Biochemist: A histidine on a helix sits amid the site we are considering on a DUF1801 domain-containing protein, with acidic and hydrophobic neighbours. The binder is a nanobody, and numbering runs sequentially along each chain.

Target: MNFELEKQWRALQKKLGEKIGETPEINSILFVIGLQELNIEFNKLTKDQKVEVMHIGLCVIFTPQGYYKPIGRDQDGWIHFDTVKKFPKLDADEQEEIIKEAIVEYYEA

Starting nanobody: QVQLVESGGALVQPGGSLRLSCAASGFTVSDYPMRWYRQAPGKEREWVATILGFPGLTAYEDSVKGRFTISRDDARNTVYLQMNSLKPEDTAVYYCAKSKRRYSGPGGVESWGQGTQVTVSS

Predicted starting complex, target first:
């Protein structure tokens, strides 16, 4: 529906895909963003820890928009965030759109 | 006092469907990443699905992707696991789990429910 955003999104996917050898989807990109924040070896993560890394990526992309703020790292080096403001009620398509927009903005900074 | 109460487990034939519920009290489910785990006899408890604090952002273990859907009803303070196309290897006790950290960040599981038995058999 938002053609400008979809054009930006597909261009970003292509650019990132050239680096990793496949076209990444939202969860993969969030995972990469979270890994960059943690500097943790990919092969040492359990399946549910990979979800935690993806969750960090989500918090990172929404920090500039004022939804989250970092509050520090724990003893194992994992970063934690607090909520600053709540997201509005969004349907699935709206959620996907704002995530894509935030990811695009993250890489344009 | 945090409580997680799973329900909806049953005996079902292969190819069938079940919907598990996890009623939560003592905290608000939308404030935490909520997870489903399962444990088959003689096996370690394994992660199945997560719903993050942002609605609609979910993740699934590969063997259940496309068949299972995690969801949340904030008004009822309840998390669901819709299980379709069930297979004998899905037989396990299913546990709802509350993450240790609210809103964000890794921290592991703080609280577990008692579990609900799902048996997939002819």
């Amino acid at each position: 529906m938002n053609f400008e955003l979809e054009k930006q999104w597909r261009a970003l996917q292509k650019k990132l895909g050239e680096k990793i050898g496949e076209t990444p989807e939202i969860n993969s990109i969030l995972f990469v963003i979270g890994l960059q924040e943690l500097n943790i070896e990919f092969n040492k993560l359990t399946k549910d820890q990979k979800v935690e890394v993806m969750h960090i990526g989500l918090c990172v992309i929404f920090t500039p928009q004022g939804y989250y703020k970092p509050i520090g790292r724990d003893q194992d080096g994992w970063i934690h965030f607090d909520t600053v403001k709540k997201f509005p009620k969004l349907d699935a398509d709206e959620q996907e759109e704002i995530i894509k927009e935030a990811i695009v903005e993250y890489y344009e900074a | 006092q945090v409580q997680l109460v799973e329900s909806g487990g049953a005996l079902v034939q292969p190819g069938g469907s079940l919907r598990l519920s996890c009623a939560a009290s003592g905290f608000t489910v939308s404030d935490y990443p909520m997870r489903w785990y399962r444990q088959a006899p003689g096996k370690e408890r394994e992660w199945v699905a997560t719903i993050l604090g942002f609605p609609g952002l979910t993740a699934y273990e590969d063997s259940v992707k496309g068949r299972f859907t995690i969801s949340r009803d904030d008004a009822r303070n309840t998390v669901y696991l819709q299980m379709n196309s069930l297979k004998p290897e899905d037989t396990a006790v299913y546990y709802c789990a509350k993450s240790k950290r609210r809103y964000s960040g890794p921290g592991g599981v703080e609280s577990w429910g008692q579990g609900t038995q799902v048996t997939v058999s002819s």

How do they meet?

Structural biologist: That histidine, target His55, touches all three binding loops. The binder's CDR1 pairs Arg35 with target Glu52, CDR2 reaches a hydrophobic patch around target Phe87 and Ile99, and CDR3 lies along the target strand carrying His80. All structures and binding effects here are computed estimates that experiments would have to confirm.

Biochemist: Does phenylalanine in place of the binder's Leu52 weaken or strengthen the predicted association?

Structural biologist: It does neither, so the parent sequence, our best so far, stays. Leucine rests on target His55, and the ring also reaches Val51, Met54 and Leu58. Binder Trp47 and Ala59 lose contacts, perhaps cancelling that gain.

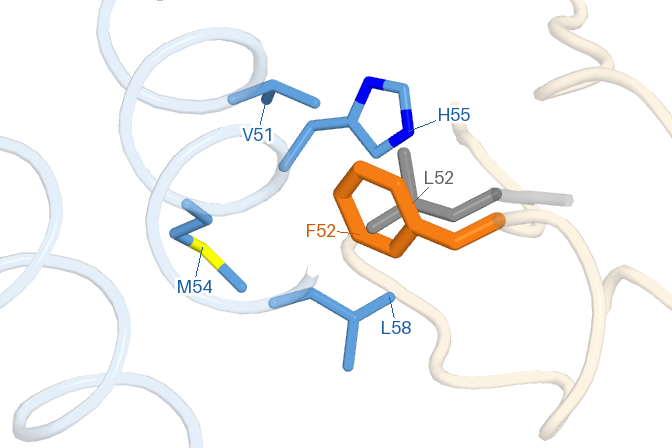
Phenylalanine (orange) in place of Leu52 (gray), with target Val51, Met54, His55 and Leu58 in blue. These views use one predicted model apiece and draw its polar contacts as dashes; only those that persist from model to model count as bonds in the text.

Biochemist: Does glycine in place of both Leu52 and Ser99 bring stronger predicted binding?

Structural biologist: No, it is predicted to be far weaker, and no reliable pose emerges. Leu52 lay against target His55, while Ser99 had no steady partner. The glycines may make the loops too flexible, but neither can be blamed alone.

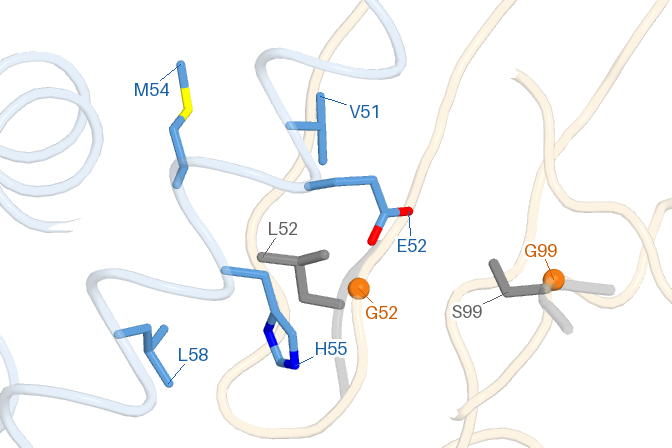
Glycine in place of Leu52 and Ser99, with target Val51, Glu52 and His55.

Biochemist: Would tyrosine in place of Arg35 improve our hit?

Structural biologist: No, it is a predicted setback. The salt bridge to target Glu52 becomes a neutral hydrogen bond, suggesting that this acidic spot prefers a positive partner.

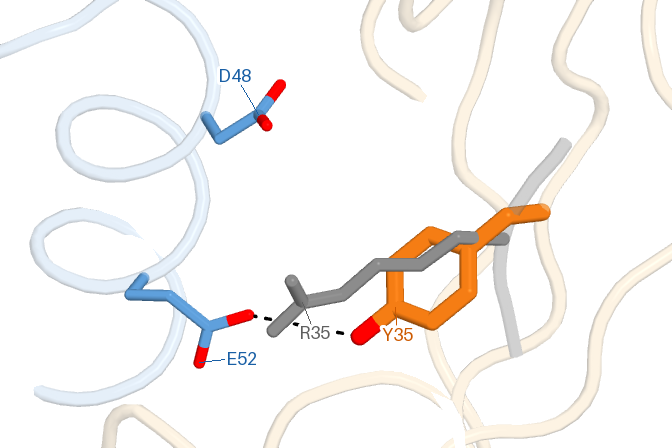
Tyrosine in place of Arg35, beside target Asp48 and Glu52.

Biochemist: True or false: isoleucine in place of Leu57, arginine in place of Ser104 and asparagine in place of Gly105 leave predicted binding about equal?

Structural biologist: False, the variant is predicted to bind worse. Ile57 trades target Leu30 for Ile99, Arg104 loses serine's hydrogen bond to the target Phe81 backbone, and Asn105, like glycine, only grazes the surface. The trial cannot separate their effects.

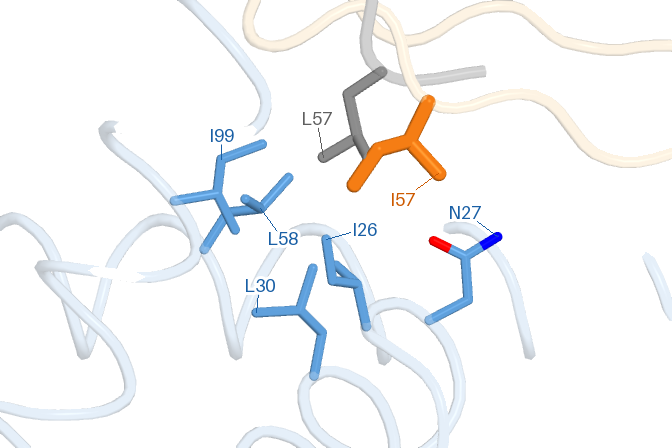
Isoleucine in place of Leu57, near target Leu30, Leu58 and Ile99.

Biochemist: Do alanine in place of Gly56 and threonine in place of Ser104 compromise modelled binding?

Structural biologist: No, it about matches the parent sequence, which stays. Their backbones hydrogen-bond to target Gln95 and His80 respectively, but serine's bond to target Phe81 goes, so the exchange may be even.

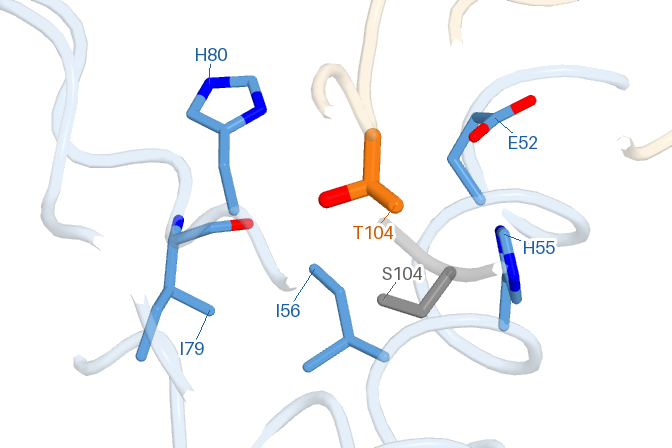
Threonine in place of Ser104, near target His55, Ile56 and His80, with the old binder overlaid on the new pose.

Biochemist: In the model, do isoleucine in place of Pro55 and asparagine in place of Arg101 tighten or loosen the complex?

Structural biologist: They tighten it, and both are carried forward. Ile55 keeps proline's backbone hydrogen bond to target Gln95 and settles its branched side chain against Phe62, Phe87 and Ile99. Asn101 gives up arginine's hold on target His80. Hydrophobic burial is the likelier benefit, though it is not isolated.

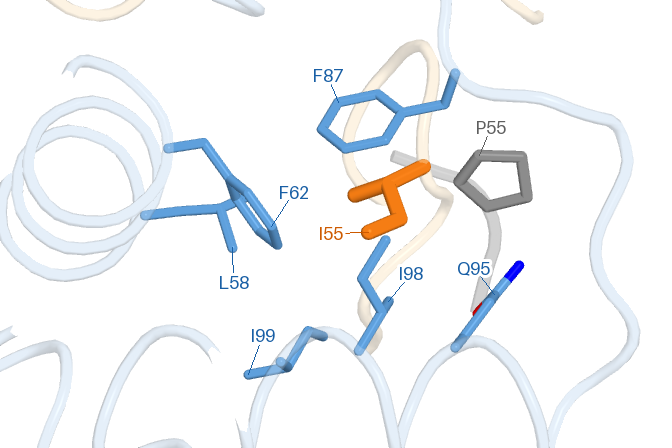
Isoleucine in place of Pro55, among target Phe62, Phe87, Gln95 and Ile99.

Biochemist: Do glutamine in place of Ala59 and isoleucine in place of Ser104 weaken or strengthen the predicted association?

Structural biologist: They weaken it greatly. Gln59 reaches target Leu58, and Ile104 trades target Ile56 for Cys59. The pose shifts, breaking the hydrogen bond from binder Tyr37 to target Asp48. The added bulk may not fit the earlier arrangement.

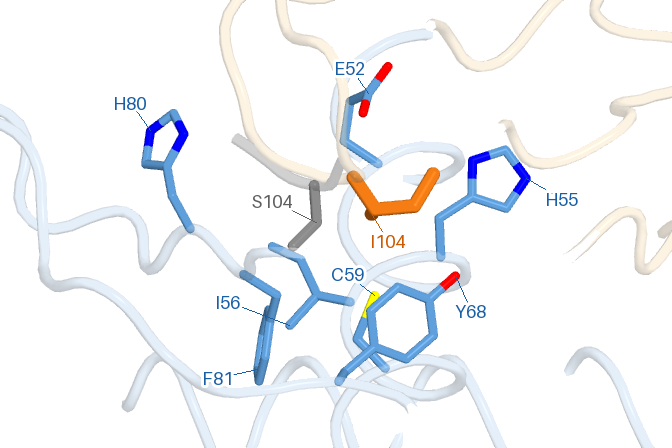
Isoleucine in place of Ser104, with target His55, Ile56 and Cys59.

Biochemist: Do isoleucine in place of Leu52 and methionine in place of Pro106 give stronger computed binding?

Structural biologist: No, computed binding weakens. Ile52 exchanges target Met54 for Val51, while Met106 keeps target Trp78 and adds Gln49. The binder moves, and its Ile55 loses target Phe62 and the bond to Gln95, which may outweigh the gains.

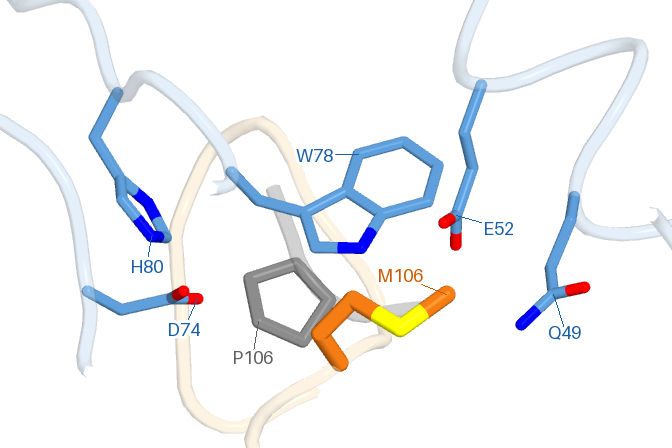
Methionine in place of Pro106, near target Gln49 and Trp78.

Biochemist: Would switching to aspartate in place of Arg35 improve our hit?

Structural biologist: No, the predicted setback is large. Arginine bridges target Asp48 and Glu52, whereas aspartate finds no stable partner. It is shorter, and those acids probably repel it.

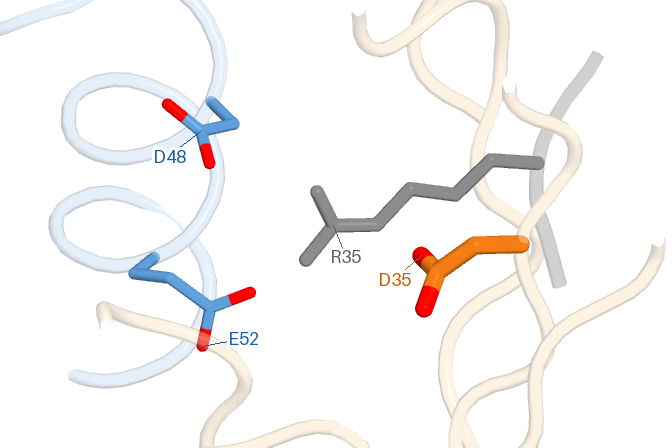
Aspartate in place of Arg35, with target Asp48 and Glu52.

Biochemist: Suppose I claim that phenylalanine in place of Thr50 leaves predicted binding about the same. True or false?

Structural biologist: False, it is predicted to be far worse. The ring keeps threonine's contact with target Val51 and adds Met54, but binder Trp47 loses target Lys47, and binder Ile55 loses packing on target Gln95 and Ile99. It may act as a wedge.

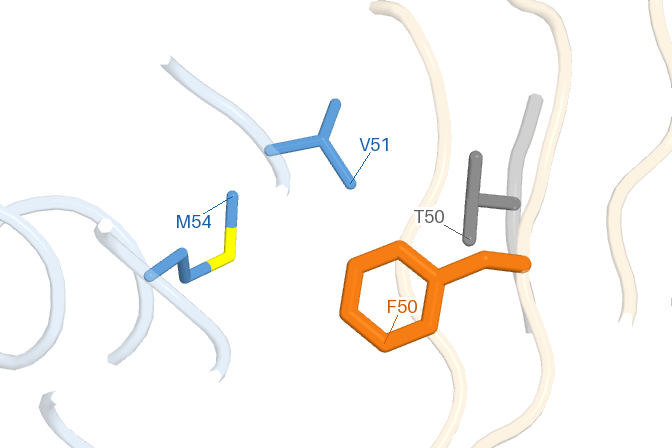
Phenylalanine in place of Thr50, beside target Val51 and Met54.

Biochemist: Does asparagine in place of Phe54 compromise expected binding?

Structural biologist: No, it is a predicted improvement and joins the parent sequence. With binder Ile55 occupying the hydrophobic patch, Phe54 only brushes target Tyr68 and Thr83. Asparagine lies against target Lys86 and Phe87 and hydrogen-bonds to the latter's backbone, while binder Asp31 gains a salt bridge to that lysine. A small polar group seems to suit this rim.

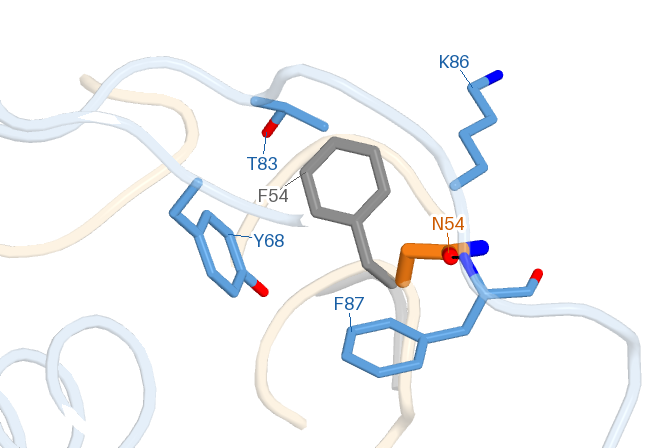
Asparagine in place of Phe54, with target Tyr68, Lys86 and Phe87.

Biochemist: Do valine in place of Asn101 and arginine in place of Ser104 tighten or loosen the modelled complex?

Structural biologist: Neither, so they are not kept. Position 101 still skims target His80. Arg104 leans on that histidine, giving up serine's hydrogen bonds to target Ile79 and His80 at no apparent net cost.

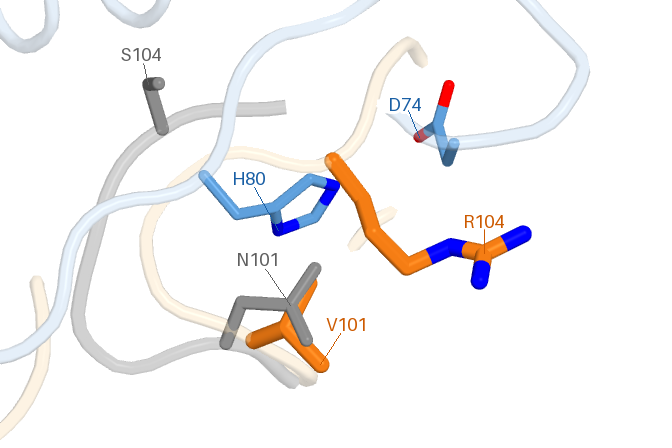
Valine in place of Asn101 and arginine in place of Ser104, near target Asp74 and His80, with the old binder overlaid.

Biochemist: Do arginine in place of Pro33, aspartate in place of Gly53 and lysine in place of Asn101 weaken or strengthen the predicted association?

Structural biologist: They strengthen it, and all three are kept. Pro33 and Gly53 hardly reached target His55. Now Arg33 rests on it and forms a salt bridge with target Glu52, and Asp53 hydrogen-bonds to the histidine. Lys101 has no steady contact, so the other two are the likelier contributors.

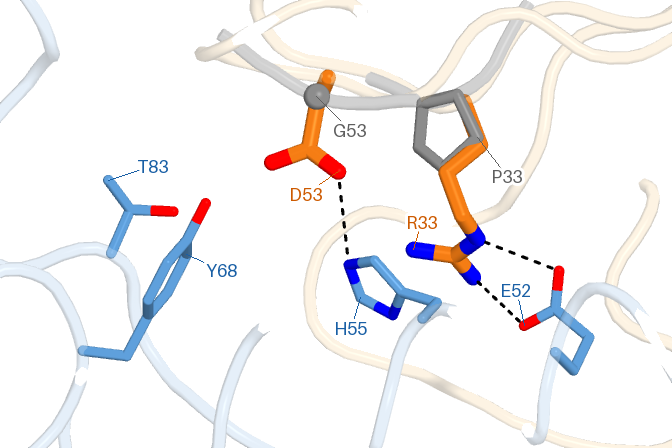
Arginine in place of Pro33 and aspartate in place of Gly53, around target Glu52 and His55.

Biochemist: Does aspartate in place of Ser104 bring stronger predicted binding?

Structural biologist: No, it about matches the parent sequence, and serine stays. The hydrogen bonds to target His55 and His80 vanish, while binder Tyr103 gains target Trp78. Serine's contacts appear dispensable.

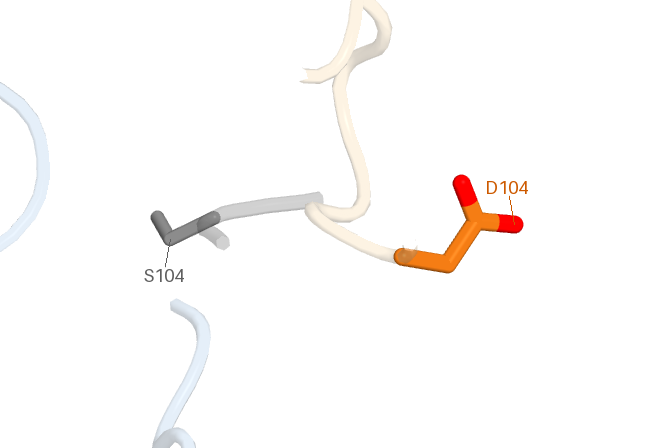
Aspartate in place of Ser104, with the old binder overlaid and no target residue close enough to draw.

Biochemist: Do aspartate in place of both Asn54 and Gly56, and glutamine in place of Arg102, compromise computed binding?

Structural biologist: Yes, severely. Asp54 keeps a hydrogen bond to target Tyr68 but loses the one to the Phe87 backbone, plausibly because it lacks asparagine's donor group. Asp56 bonds to target Gln95 as binder Ile55 loses that bond, and Gln102 reduces a salt bridge with target Asp82 to a hydrogen bond. Any of these could contribute.

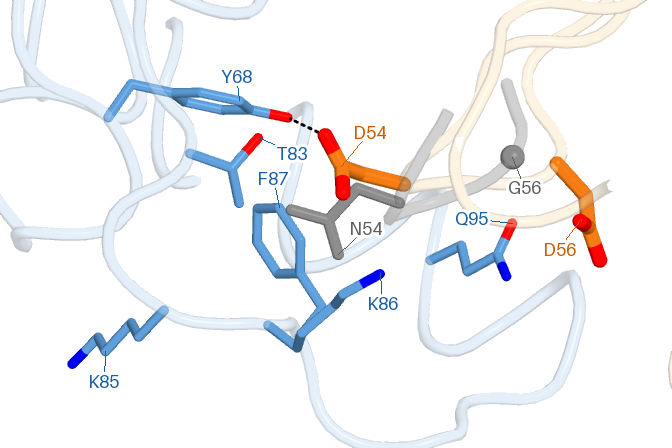
Aspartate in place of Asn54 and Gly56, with target Tyr68, Phe87 and Gln95.

Biochemist: In the model, do serine in place of Asp53, leucine in place of Asn54 and glutamine in place of Ile55 tighten or loosen the complex?

Structural biologist: They loosen it. Ser53 bonds to target Tyr68 instead of His55. Gln55 keeps only the backbone bond to target Gln95, and Leu54 takes over the hydrophobic patch. Covering it from there apparently fails to repay the lost contacts, including asparagine's hydrogen bonds.

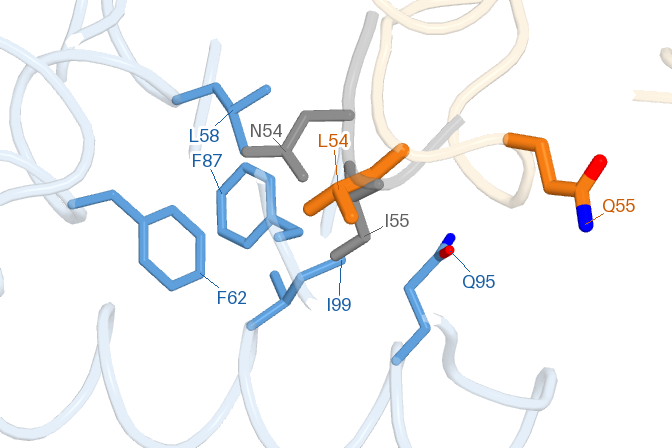
Leucine in place of Asn54 and glutamine in place of Ile55, near target Phe62, Phe87 and Gln95, with the old binder overlaid.

Biochemist: Would aspartate in place of Asn54 with leucine in place of Ile55 improve our hit?

Structural biologist: No, it is a large predicted setback. Asp54 leaves target Phe87 for His55 and Leu58, Leu55 misses target Leu90, and binder Ser104 loses its hydrogen bonds. Both trials with Asp54 fare badly, though neither tests it alone.

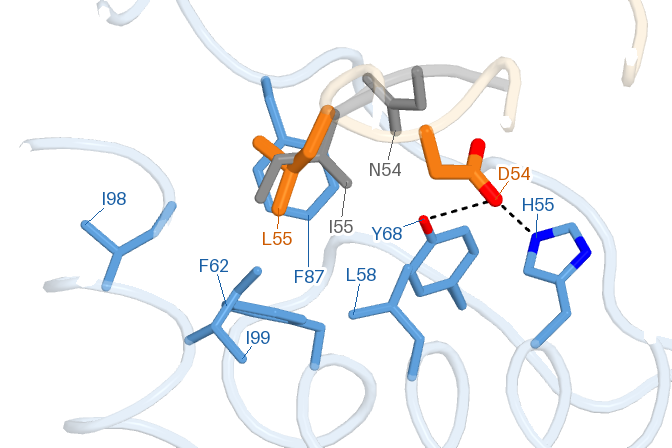
Aspartate in place of Asn54 and leucine in place of Ile55, among target His55, Phe62, Tyr68 and Phe87.

Biochemist: True or false: proline in place of Arg33, phenylalanine in place of Asn54 and serine in place of Gly56 leave predicted binding about equal?

Structural biologist: False, it is predicted to be far worse. Pro33 loses the salt bridge to target Glu52, and Ser56 makes little contact. Phe54 enters the hydrophobic patch, the pose shifts, and binder Ile55 loses target Phe87 and Leu90. The two side chains may compete for one surface.

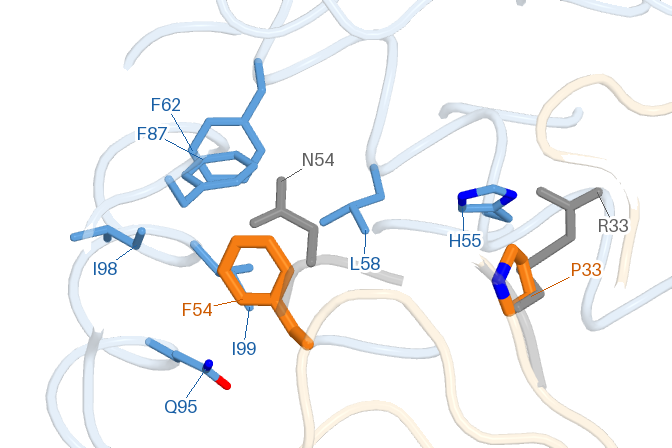
Proline in place of Arg33 and phenylalanine in place of Asn54, near target His55, Phe62 and Phe87, with the old binder overlaid.

Biochemist: Which design comes out best overall?

Structural biologist: The one carrying Arg33, Asp53, Asn54, Ile55 and Lys101. It is predicted to bind far better than the start, with a confidently modelled interface.

Its sequence: QVQLVESGGALVQPGGSLRLSCAASGFTVSDYRMRWYRQAPGKEREWVATILDNIGLTAYEDSVKGRFTISRDDARNTVYLQMNSLKPEDTAVYYCAKSKKRYSGPGGVESWGQGTQVTVSS

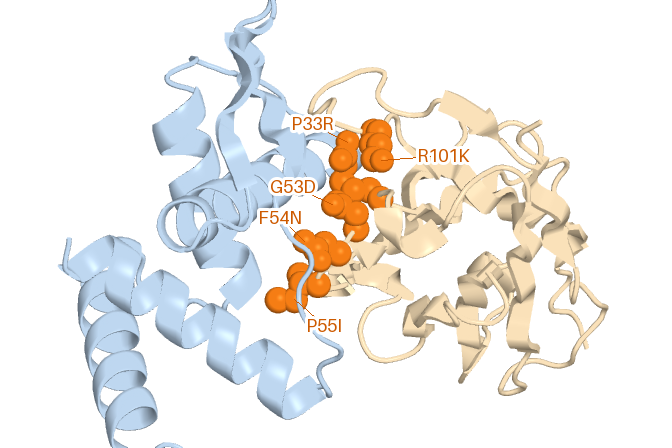
The final complex, with the target pale blue, the binder pale orange and side chains that differ from the start as orange spheres.

Biochemist: So what does this target want from a binder?

Structural biologist: The predictions favor positive charge facing target Asp48 and Glu52, from binder Arg35 and probably Arg33. In CDR2 they favor a hydrogen-bond partner for target His55 at 53, a small neutral amide at 54, and a branched hydrophobic side chain at 55 for the patch around target Phe62, Phe87 and Ile99. Of those three, only Asn54 has support from a lone substitution. The binder's Tyr37, Trp47 and Glu61 hold target Lys47 and Asp48, though no trial varies them.

Binder position 52 accepts leucine or phenylalanine, and 104 tolerates several polar side chains. The predictions disfavor losing the positive charge at 35 or putting a bulky ring at 50 and, less certainly, aspartate at 54 or a hydrophobic residue there that competes with Ile55.